The binder covers a largely β-stranded surface of an archaeal PRC-barrel domain-containing protein, where an exposed strand edge runs beside a patch of hydrophobic side chains, with charged residues around the rim.

Target sequence: MSGKEAIPRSKLIGMQVYNPDGTYVGKIEDLAFIPGEKEILVKVRDRYGRSTDVEWDNLGGVGDIVILKEKVEVKPPPEKEKVICPTCGKPATYIQQYKRWYCYNCKKYL

The binder is a nanobody, starting from this sequence: EVQLVESGGGLVQPGGSLRLSCAASGVTFSYYDMGWFRQAPGKGREFVATHSNKYNGGRTNYADSVKGRFTISRDNAGNSVYLQMNSLRAEDTAVYYCLFFRLSYGKYSFGPQYWGQGTQVTVSS

Predicted structure:
Amino acid sequence: MSGKEAIPRSKLIGMQVYNPDGTYVGKIEDLAFIPGEKEILVKVRDRYGRSTDVEWDNLGGVGDIVILKEKVEVKPPPEKEKVICPTCGKPATYIQQYKRWYCYNCKKYL
Amino acid sequence: EVQLVESGGGLVQPGGSLRLSCAASGVTFSYYDMGWFRQAPGKGREFVATHSNKYNGGRTNYADSVKGRFTISRDNAGNSVYLQMNSLRAEDTAVYYCLFFRLSYGKYSFGPQYWGQGTQVTVSS
């Protein structure tokens, strides 16, 4: 696209976004702005299900795909912190309901 | 008018090799970055390889799934880009598309993307 024609939001939604080096960023899920600012943000959902804001000015090419001017890093989610049961030395499991660590091997809360 | 024509696809057994070619016409070859994407049935288009032109001294990048097996190369004199595919696997079966692209660094403008028509690669016993 030459940039002379208006691009409706519906054409952008679902487009794949790639860095200039070819690494995948995600798919466009929405456009957004901050009240009082003229910048348009492009909301991109990555392969981990997280949404990343990409500035409109970082779009370098829009055609069948979007290619960015500057690389946006998509990092895997951090590994969960490992909590080790002091009795048996095996990993414990976090029980969200009680906000406590539980050792299934010892069958006790830590 | 810019035209890209892929060739070199075909049927090959697992472990085999193919060399894809993409010839460009109607475009000044310098300053375009190049790439290969592929699309398997029922899936979206997937990045395979890029060859950056000027800014990175001819740097290449590959999808993890093909790294070490595929090699992208550029022939400036022949206005062509190639993809050497070795150690092919069933999951490499797809239509392969070449891409010539250029990024716009101007505000509120976009660089062009040119895609070929695609060439079928089938990896089957």
């Amino acid at each position: 696209m030459s940039g002379k024609e208006a691009i409706p939001r519906s054409k952008l939604i679902g487009m794949q976004v790639y860095n200039p080096d070819g690494t995948y960023v995600g798919k466009i899920e929405d456009l957004a702005f901050i009240p009082g600012e003229k910048e348009i943000l492009v909301k991109v959902r990555d392969r981990y299900g997280r949404s990343t804001d990409v500035e409109w000015d970082n779009l370098g090419g829009v055609g069948d795909i979007v290619i960015l001017k500057e690389k946006v890093e998509v990092k895997p989610p951090p590994e969960k912190e490992k909590v080790i049961c002091p009795t048996c030395g095996k990993p414990a499991t976090y029980i969200q309901q009680y906000k406590r660590w539980y050792c299934y091997n010892c069958k006790k809360y830590l | 008018e810019v035209q890209l024509v892929e060739s070199g696809g075909g049927l090959v057994q697992p472990g085999g090799s193919l060399r894809l070619s993409c010839a460009a016409s109607g475009v000044t070859f310098s300053y375009y970055d190049m790439g290969w994407f592929r699309q398997a049935p029922g899936k979206g288009r997937e990045f395979v390889a890029t060859h950056s032109n000027k800014y990175n001294g001819g740097r290449t990048n590959y999808a993890d799934s093909v790294k070490g097996r595929f090699t992208i190369s550029r022939d400036n004199a022949g206005n062509s880009v190639y993809l050497q595919m070795n150690s092919l696997r069933a999951e490499d079966t797809a239509v392969y598309y070449c891409l010539f692209f250029r990024l716009s660094y101007g505000k509120y403008s976009f660089g062009p993307q040119y895609w070929g028509q695609g060439t079928q690669v089938t990896v089957s016993s």

Numbering is sequential along each chain and follows no antibody scheme. Every structure and binding outcome here is computed, not measured.

At the start, the nanobody's framework residues F37, F47 and W115 lie over the region around target Y18 and I65, and its R45 forms a salt bridge with target D64. CDR3, where all the replacements fall, follows the target strand from G60 to V62. Each variant is made from, and compared with, the best design so far, called the parent.

## Variant 1: G111S and Q113I

Binder G111 shares a backbone hydrogen bond with target G60, while Q113 rests on target G63 and I65 and bonds to the backbone of D64 and I65. In the parent, this pair seems favorable to predicted binding, and both replacements are carried forward.

S111 keeps the old bond, and both new residues pair their backbones with target V62. I113 spreads over target G61, V62, G63, I65 and I67. A β-branched hydrophobe probably suits both the extended backbone and the nonpolar surface.

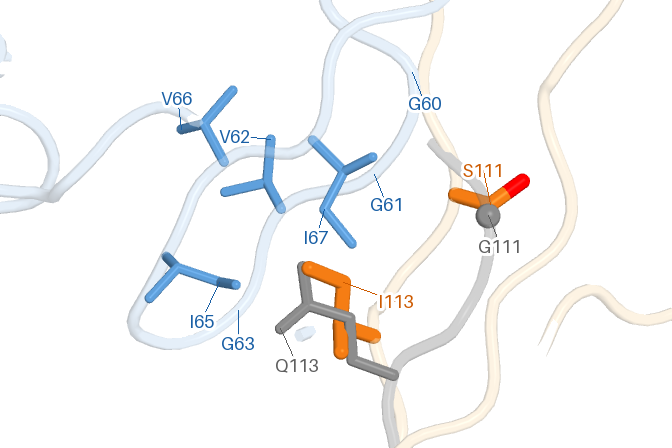
G111S and Q113I beside target G60 to G63, I65 and I67, with old side chains gray, new ones orange and target residues blue. Dashes in these pictures mark polar contacts in a single prediction; the text follows the consensus of the predictions, so the two can differ.

## Variant 2: G106D and Y108F

Binder G106 and Y108 make backbone hydrogen bonds with target K69 and D57, respectively. Predicted binding holds steady, and the parent stays. Both bonds survive, as backbone interactions often do, and F108 leans on target W56 without evident benefit.

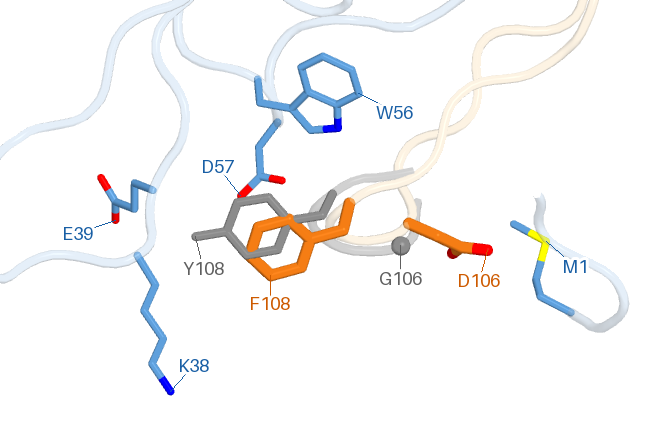
G106D and Y108F with target K38, E39, W56 and D57.

## Variant 3: G106S and S109Y

Both original residues make backbone hydrogen bonds with target K69. The pair is expected to weaken binding and is dropped.

S106 keeps its bond, but Y109 loses its own and only grazes target M1 and G3. Bonds from binder R45 to target Y18 and binder Y108 to target D57 also disappear. The bulky tyrosine may displace the loop, though its effect is not isolated.

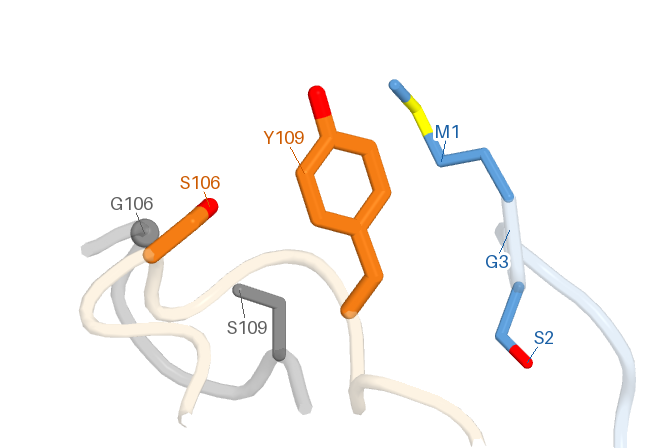
G106S and S109Y near target M1, S2 and G3.

## Variant 4: G106E and S111V

Binder G106 bonds to target K69, and S111 pairs with the backbone of target G60 and V62. Given these replacements, the nanobody is predicted to bind worse, so neither is kept. All those bonds persist, leaving the loss unexplained by the contacts.

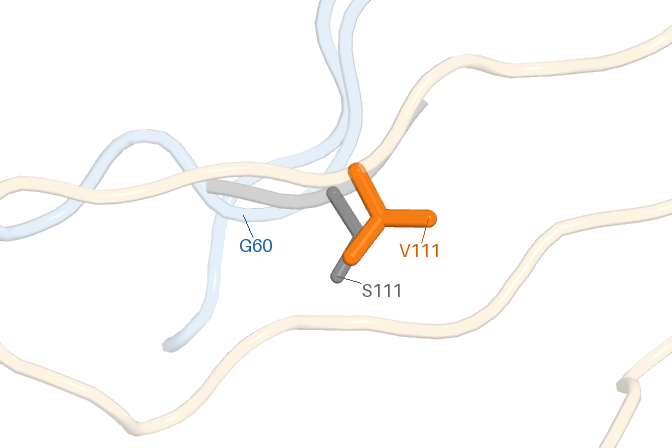
S111V beside target G60.

## Variant 5: F110M

Binder F110 nestles among target I7, W56, L59, G60 and V62. Judged against the parent, F110M confers no change in predicted binding and is not adopted. Methionine still reaches target W56, L59 and V62, suggesting that a flexible hydrophobe can stand in for the ring.

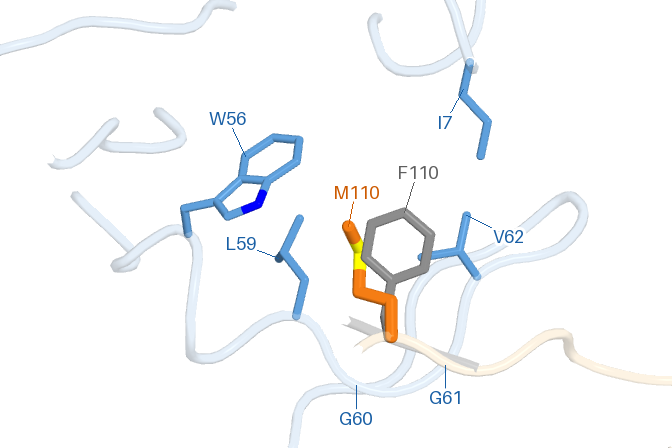
F110M among target I7, W56, L59 and V62.

## Variant 6: L103Y

Binder L103 lies against target G60. The replacement seems inconsequential for modelled binding, and leucine stays. Tyrosine finds no consistent contact with the target, so the leucine's packing may contribute little.

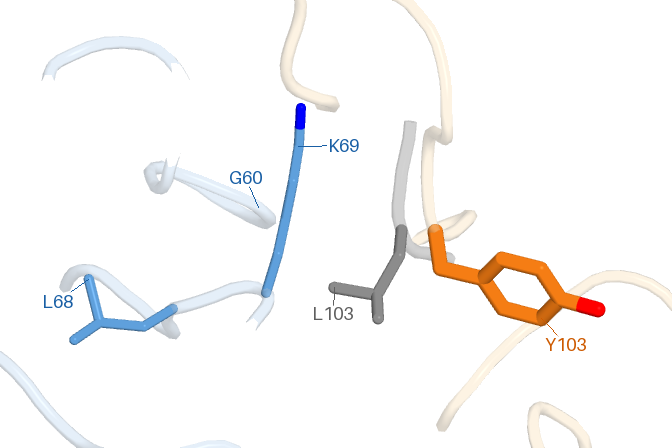
L103Y with target G60, L68 and K69.

## Variant 7: S104Q and I113M

Binder S104 makes a backbone hydrogen bond with target K69, and I113 covers the patch around target V62, I65 and I67. Predicted binding deteriorates sharply, and the pair is discarded. No reliable pose emerges from which to read contacts. Losing isoleucine's shape is a plausible cause, but S104Q could also be responsible.

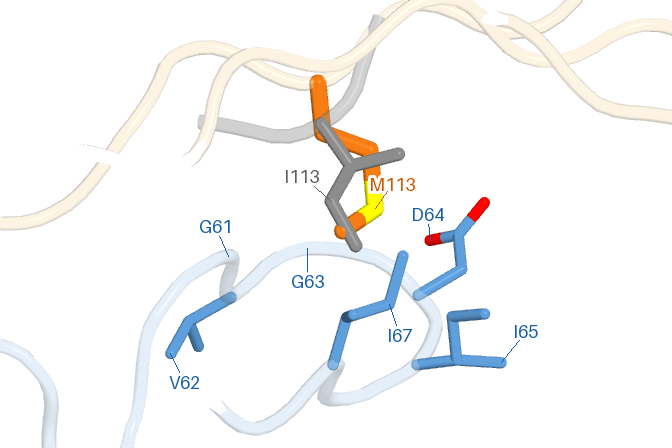
I113M with target V62, I65 and I67.

## Variant 8: Y108G

In the parent, Y108 engages target D57 through a backbone hydrogen bond. Y108G is expected to improve binding, and this variant becomes the parent.

Glycine keeps that bond and adds nothing, so the contacts do not account for the gain. Since phenylalanine was also tolerated, the tyrosine side chain looks dispensable, and glycine may let the loop turn with less strain.

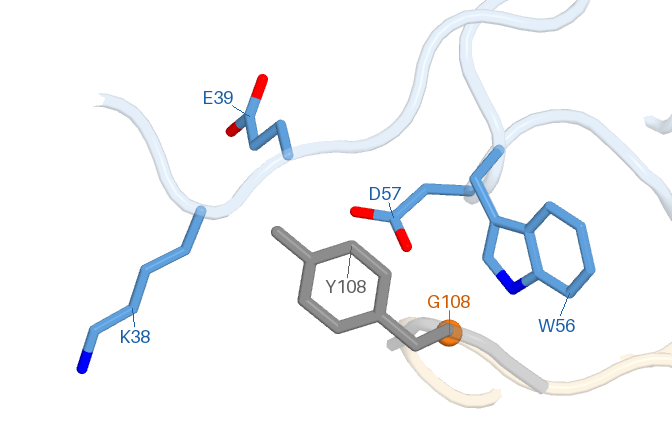
Y108G near target W56 and D57.

## Variant 9: S111R and I113P

Binder S111 pairs with target G60 and V62, and I113 both bonds to that valine and packs around it. With these replacements the nanobody is expected to bind far worse, and the parent stands. The complex cannot be placed with confidence. Proline lacks an amide hydrogen and could break the strand pairing, although arginine's bulk may contribute.

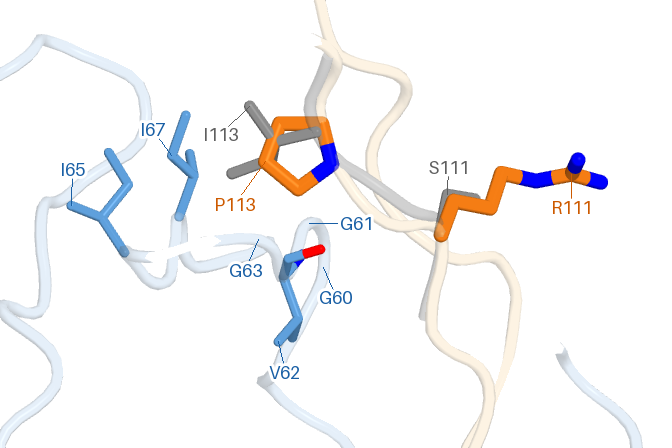
S111R and I113P laid onto the parent's pose, beside target G60 to G63, I65 and I67.

## Variant 10: Y105G and I113L

Binder Y105 only brushes target K69, whereas I113 is seated against target V62, I65 and I67. Relative to the parent, the pair confers diminished predicted binding and is left behind.

Leucine covers the same residues as isoleucine but loses the backbone bond to target V62, and binder S104 loses its bond to target G60. Hydrophobicity alone may be insufficient at 113, though glycine at 105 could also loosen the loop.

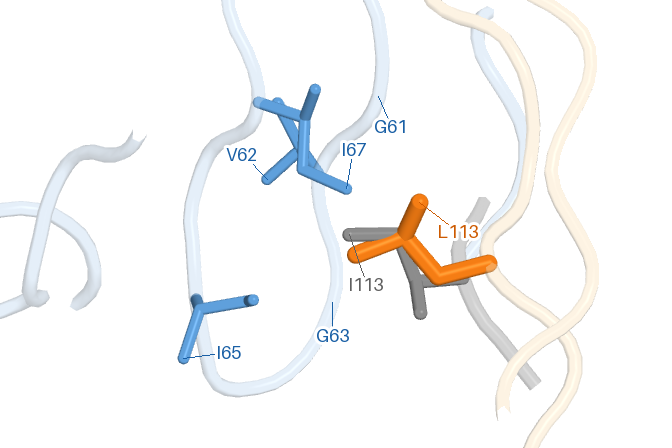
I113L against target V62, I65 and I67.

## Variant 11: L99Q and L103D

Binder L99 sits at the fringe of target I65 and I67, and L103 contacts target G60 and I67. Together the replacements appear strongly unfavorable to computed binding and are rejected. There is no dependable pose. Polar groups beside these isoleucines would probably be costly to desolvate, but the two effects cannot be separated.

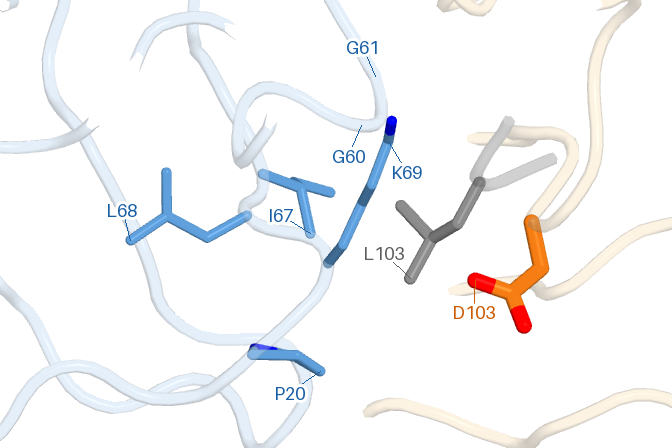
L103D laid onto the parent's pose, near target P20, G60 and I67.

## Variant 12: P112D

Binder P112 makes only glancing contact with target M1 and V62. Predicted binding deteriorates versus the parent, so proline stays. Aspartate touches the same residues just as lightly. Proline's value may instead lie in restraining the backbone between the strand-pairing residues on either side.

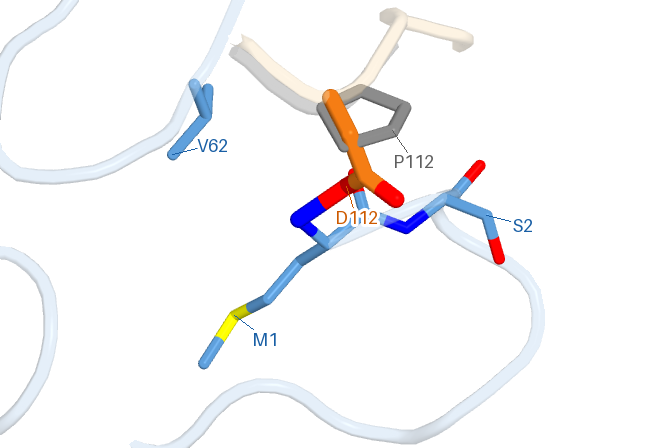
P112D with target M1, S2 and V62.

## Variant 13: G106R

Binder G106 has its backbone hydrogen bond with target K69. G106R is expected to leave binding as is, and is not retained. The bond remains. Aspartate was also tolerated in variant 2, so charge here probably matters little.

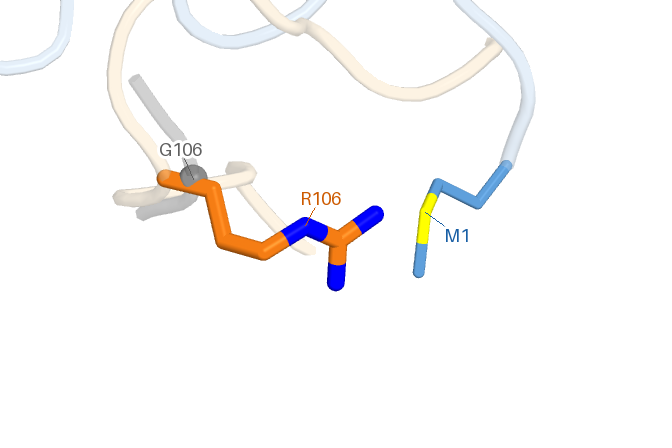
G106R near target M1.

## Variant 14: L103F

Binder L103 rests on target G60 and I67. Given phenylalanine here, the nanobody is predicted to bind worse, and leucine is kept.

The ring also reaches target L68 and K69, binder G108 gains a bond to target W56, and binder P112 settles on target M1. However, binder S104 loses its backbone bond to target G60. A ring pressed into the interface may distort the loop, which the disengaged tyrosine of variant 6 could have avoided.

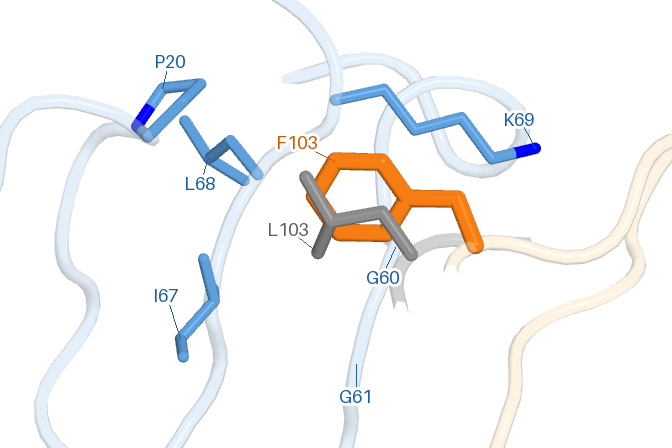
L103F among target G60, I67, L68 and K69.

## Variant 15: L99G

Binder L99 scarcely reaches target I65 and I67. Against the parent, L99G confers greatly diminished predicted binding and is dropped. No trustworthy pose results. Such light contact hardly explains so large a loss, so leucine may be supporting the base of CDR3 and the neighboring framework side chains.

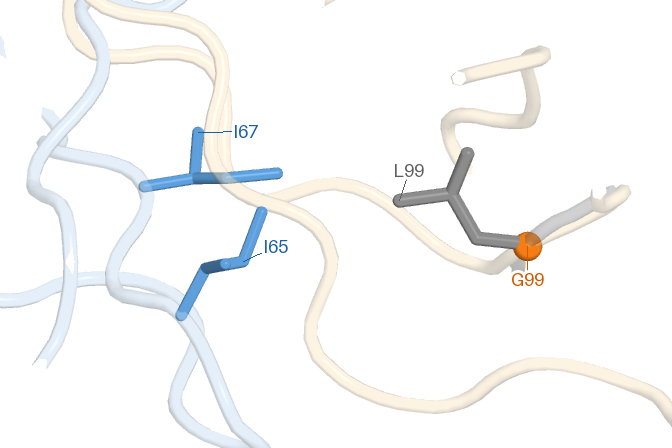
L99G laid onto the parent's pose, with target I65 and I67.

## Variant 16: F110A and I113Y

Binder F110 packs around target I7, W56 and L59, and I113 around target V62, I65 and I67. This pair seems highly unfavorable to predicted binding and is not kept. The pose is uncertain. Alanine may leave one hydrophobic site unfilled while tyrosine crowds the other.

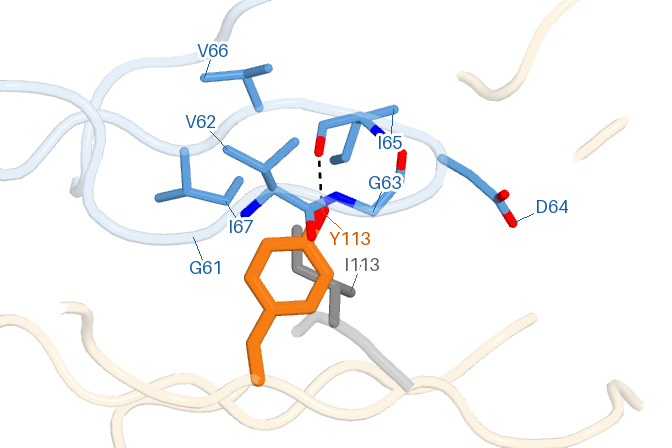
I113Y with target V62, G63, I65 and I67.

## Variant 17: L99N and F110Q

Binder L99 skims target I65 and I67, while F110 occupies the site beside target W56 and L59. Computed binding deteriorates steeply, and the parent remains. Again no convincing pose is found. Both replacements put an amide where a hydrophobe was, and the result for L99G cautions against blaming position 110 alone.

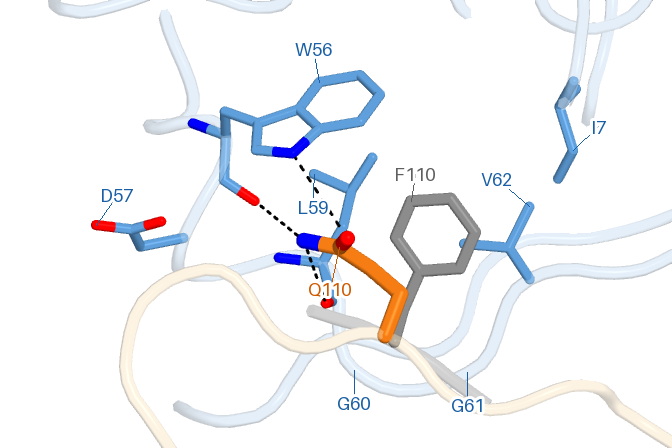
F110Q among target I7, W56, L59 and V62.

## Variant 18: F101Y and S109G

Binder F101 lies on target I67, and S109 makes a backbone hydrogen bond with target K69. The pair is expected to improve binding, and both replacements are kept.

Both interactions persist, while binder S104 loses its bond to target G60, so that bond is apparently not essential. The contacts leave the gain unexplained. Glycine may ease the turn beside binder G108, or the new hydroxyl may suit a partly exposed ring.

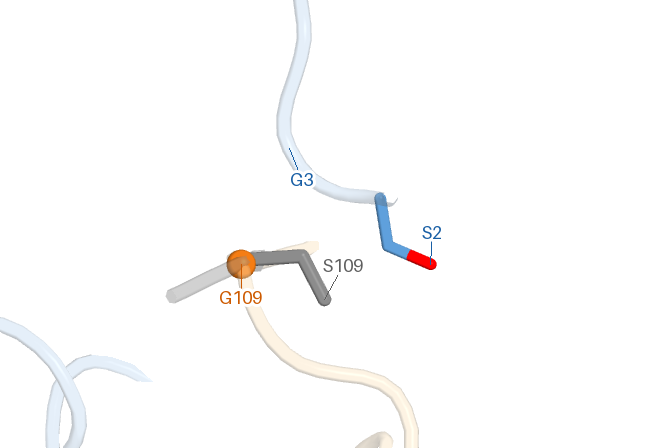
S109G near target S2 and G3.

## The resulting design

The best design is variant 18, which carries F101Y, Y108G, S109G, G111S and Q113I. It is predicted to bind far better than the start, with moderate confidence in the modelled interface.

Final sequence: EVQLVESGGGLVQPGGSLRLSCAASGVTFSYYDMGWFRQAPGKGREFVATHSNKYNGGRTNYADSVKGRFTISRDNAGNSVYLQMNSLRAEDTAVYYCLFYRLSYGKGGFSPIYWGQGTQVTVSS

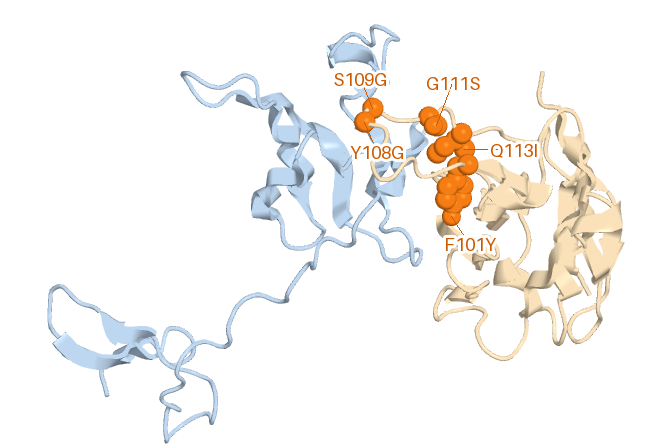
The whole final complex, with the target pale blue, the binder pale orange and side chains that differ from the start as orange spheres.

## What this target wants

The predictions favor a binder that pairs with the backbone of target G60 and V62 and covers the hydrophobic surface on either side. Binder S111 and I113, introduced together, supply that pairing, with proline preferred between them. Binder position 110 suits a large hydrophobe, phenylalanine or methionine, against target W56, L59 and V62. An aromatic at binder 101 covers target I67, and leucine suffices at binder 103. Framework F37, F47 and W115 cover target Y18 and I65, and binder R45 pairs with target D64, although these framework positions were never varied.

Loop shape also appears to count. The predictions favor keeping binder L99 despite its sparse contact, and placing glycine at 108 and possibly 109, while 106 can accept either charge. They disfavor glycine at 99, phenylalanine at 103 and aspartate at 112. On the weaker evidence of paired replacements, they also argue against polar residues at 99, small or polar ones at 110, bulk at 109 or 111, and exchanging the isoleucine at 113.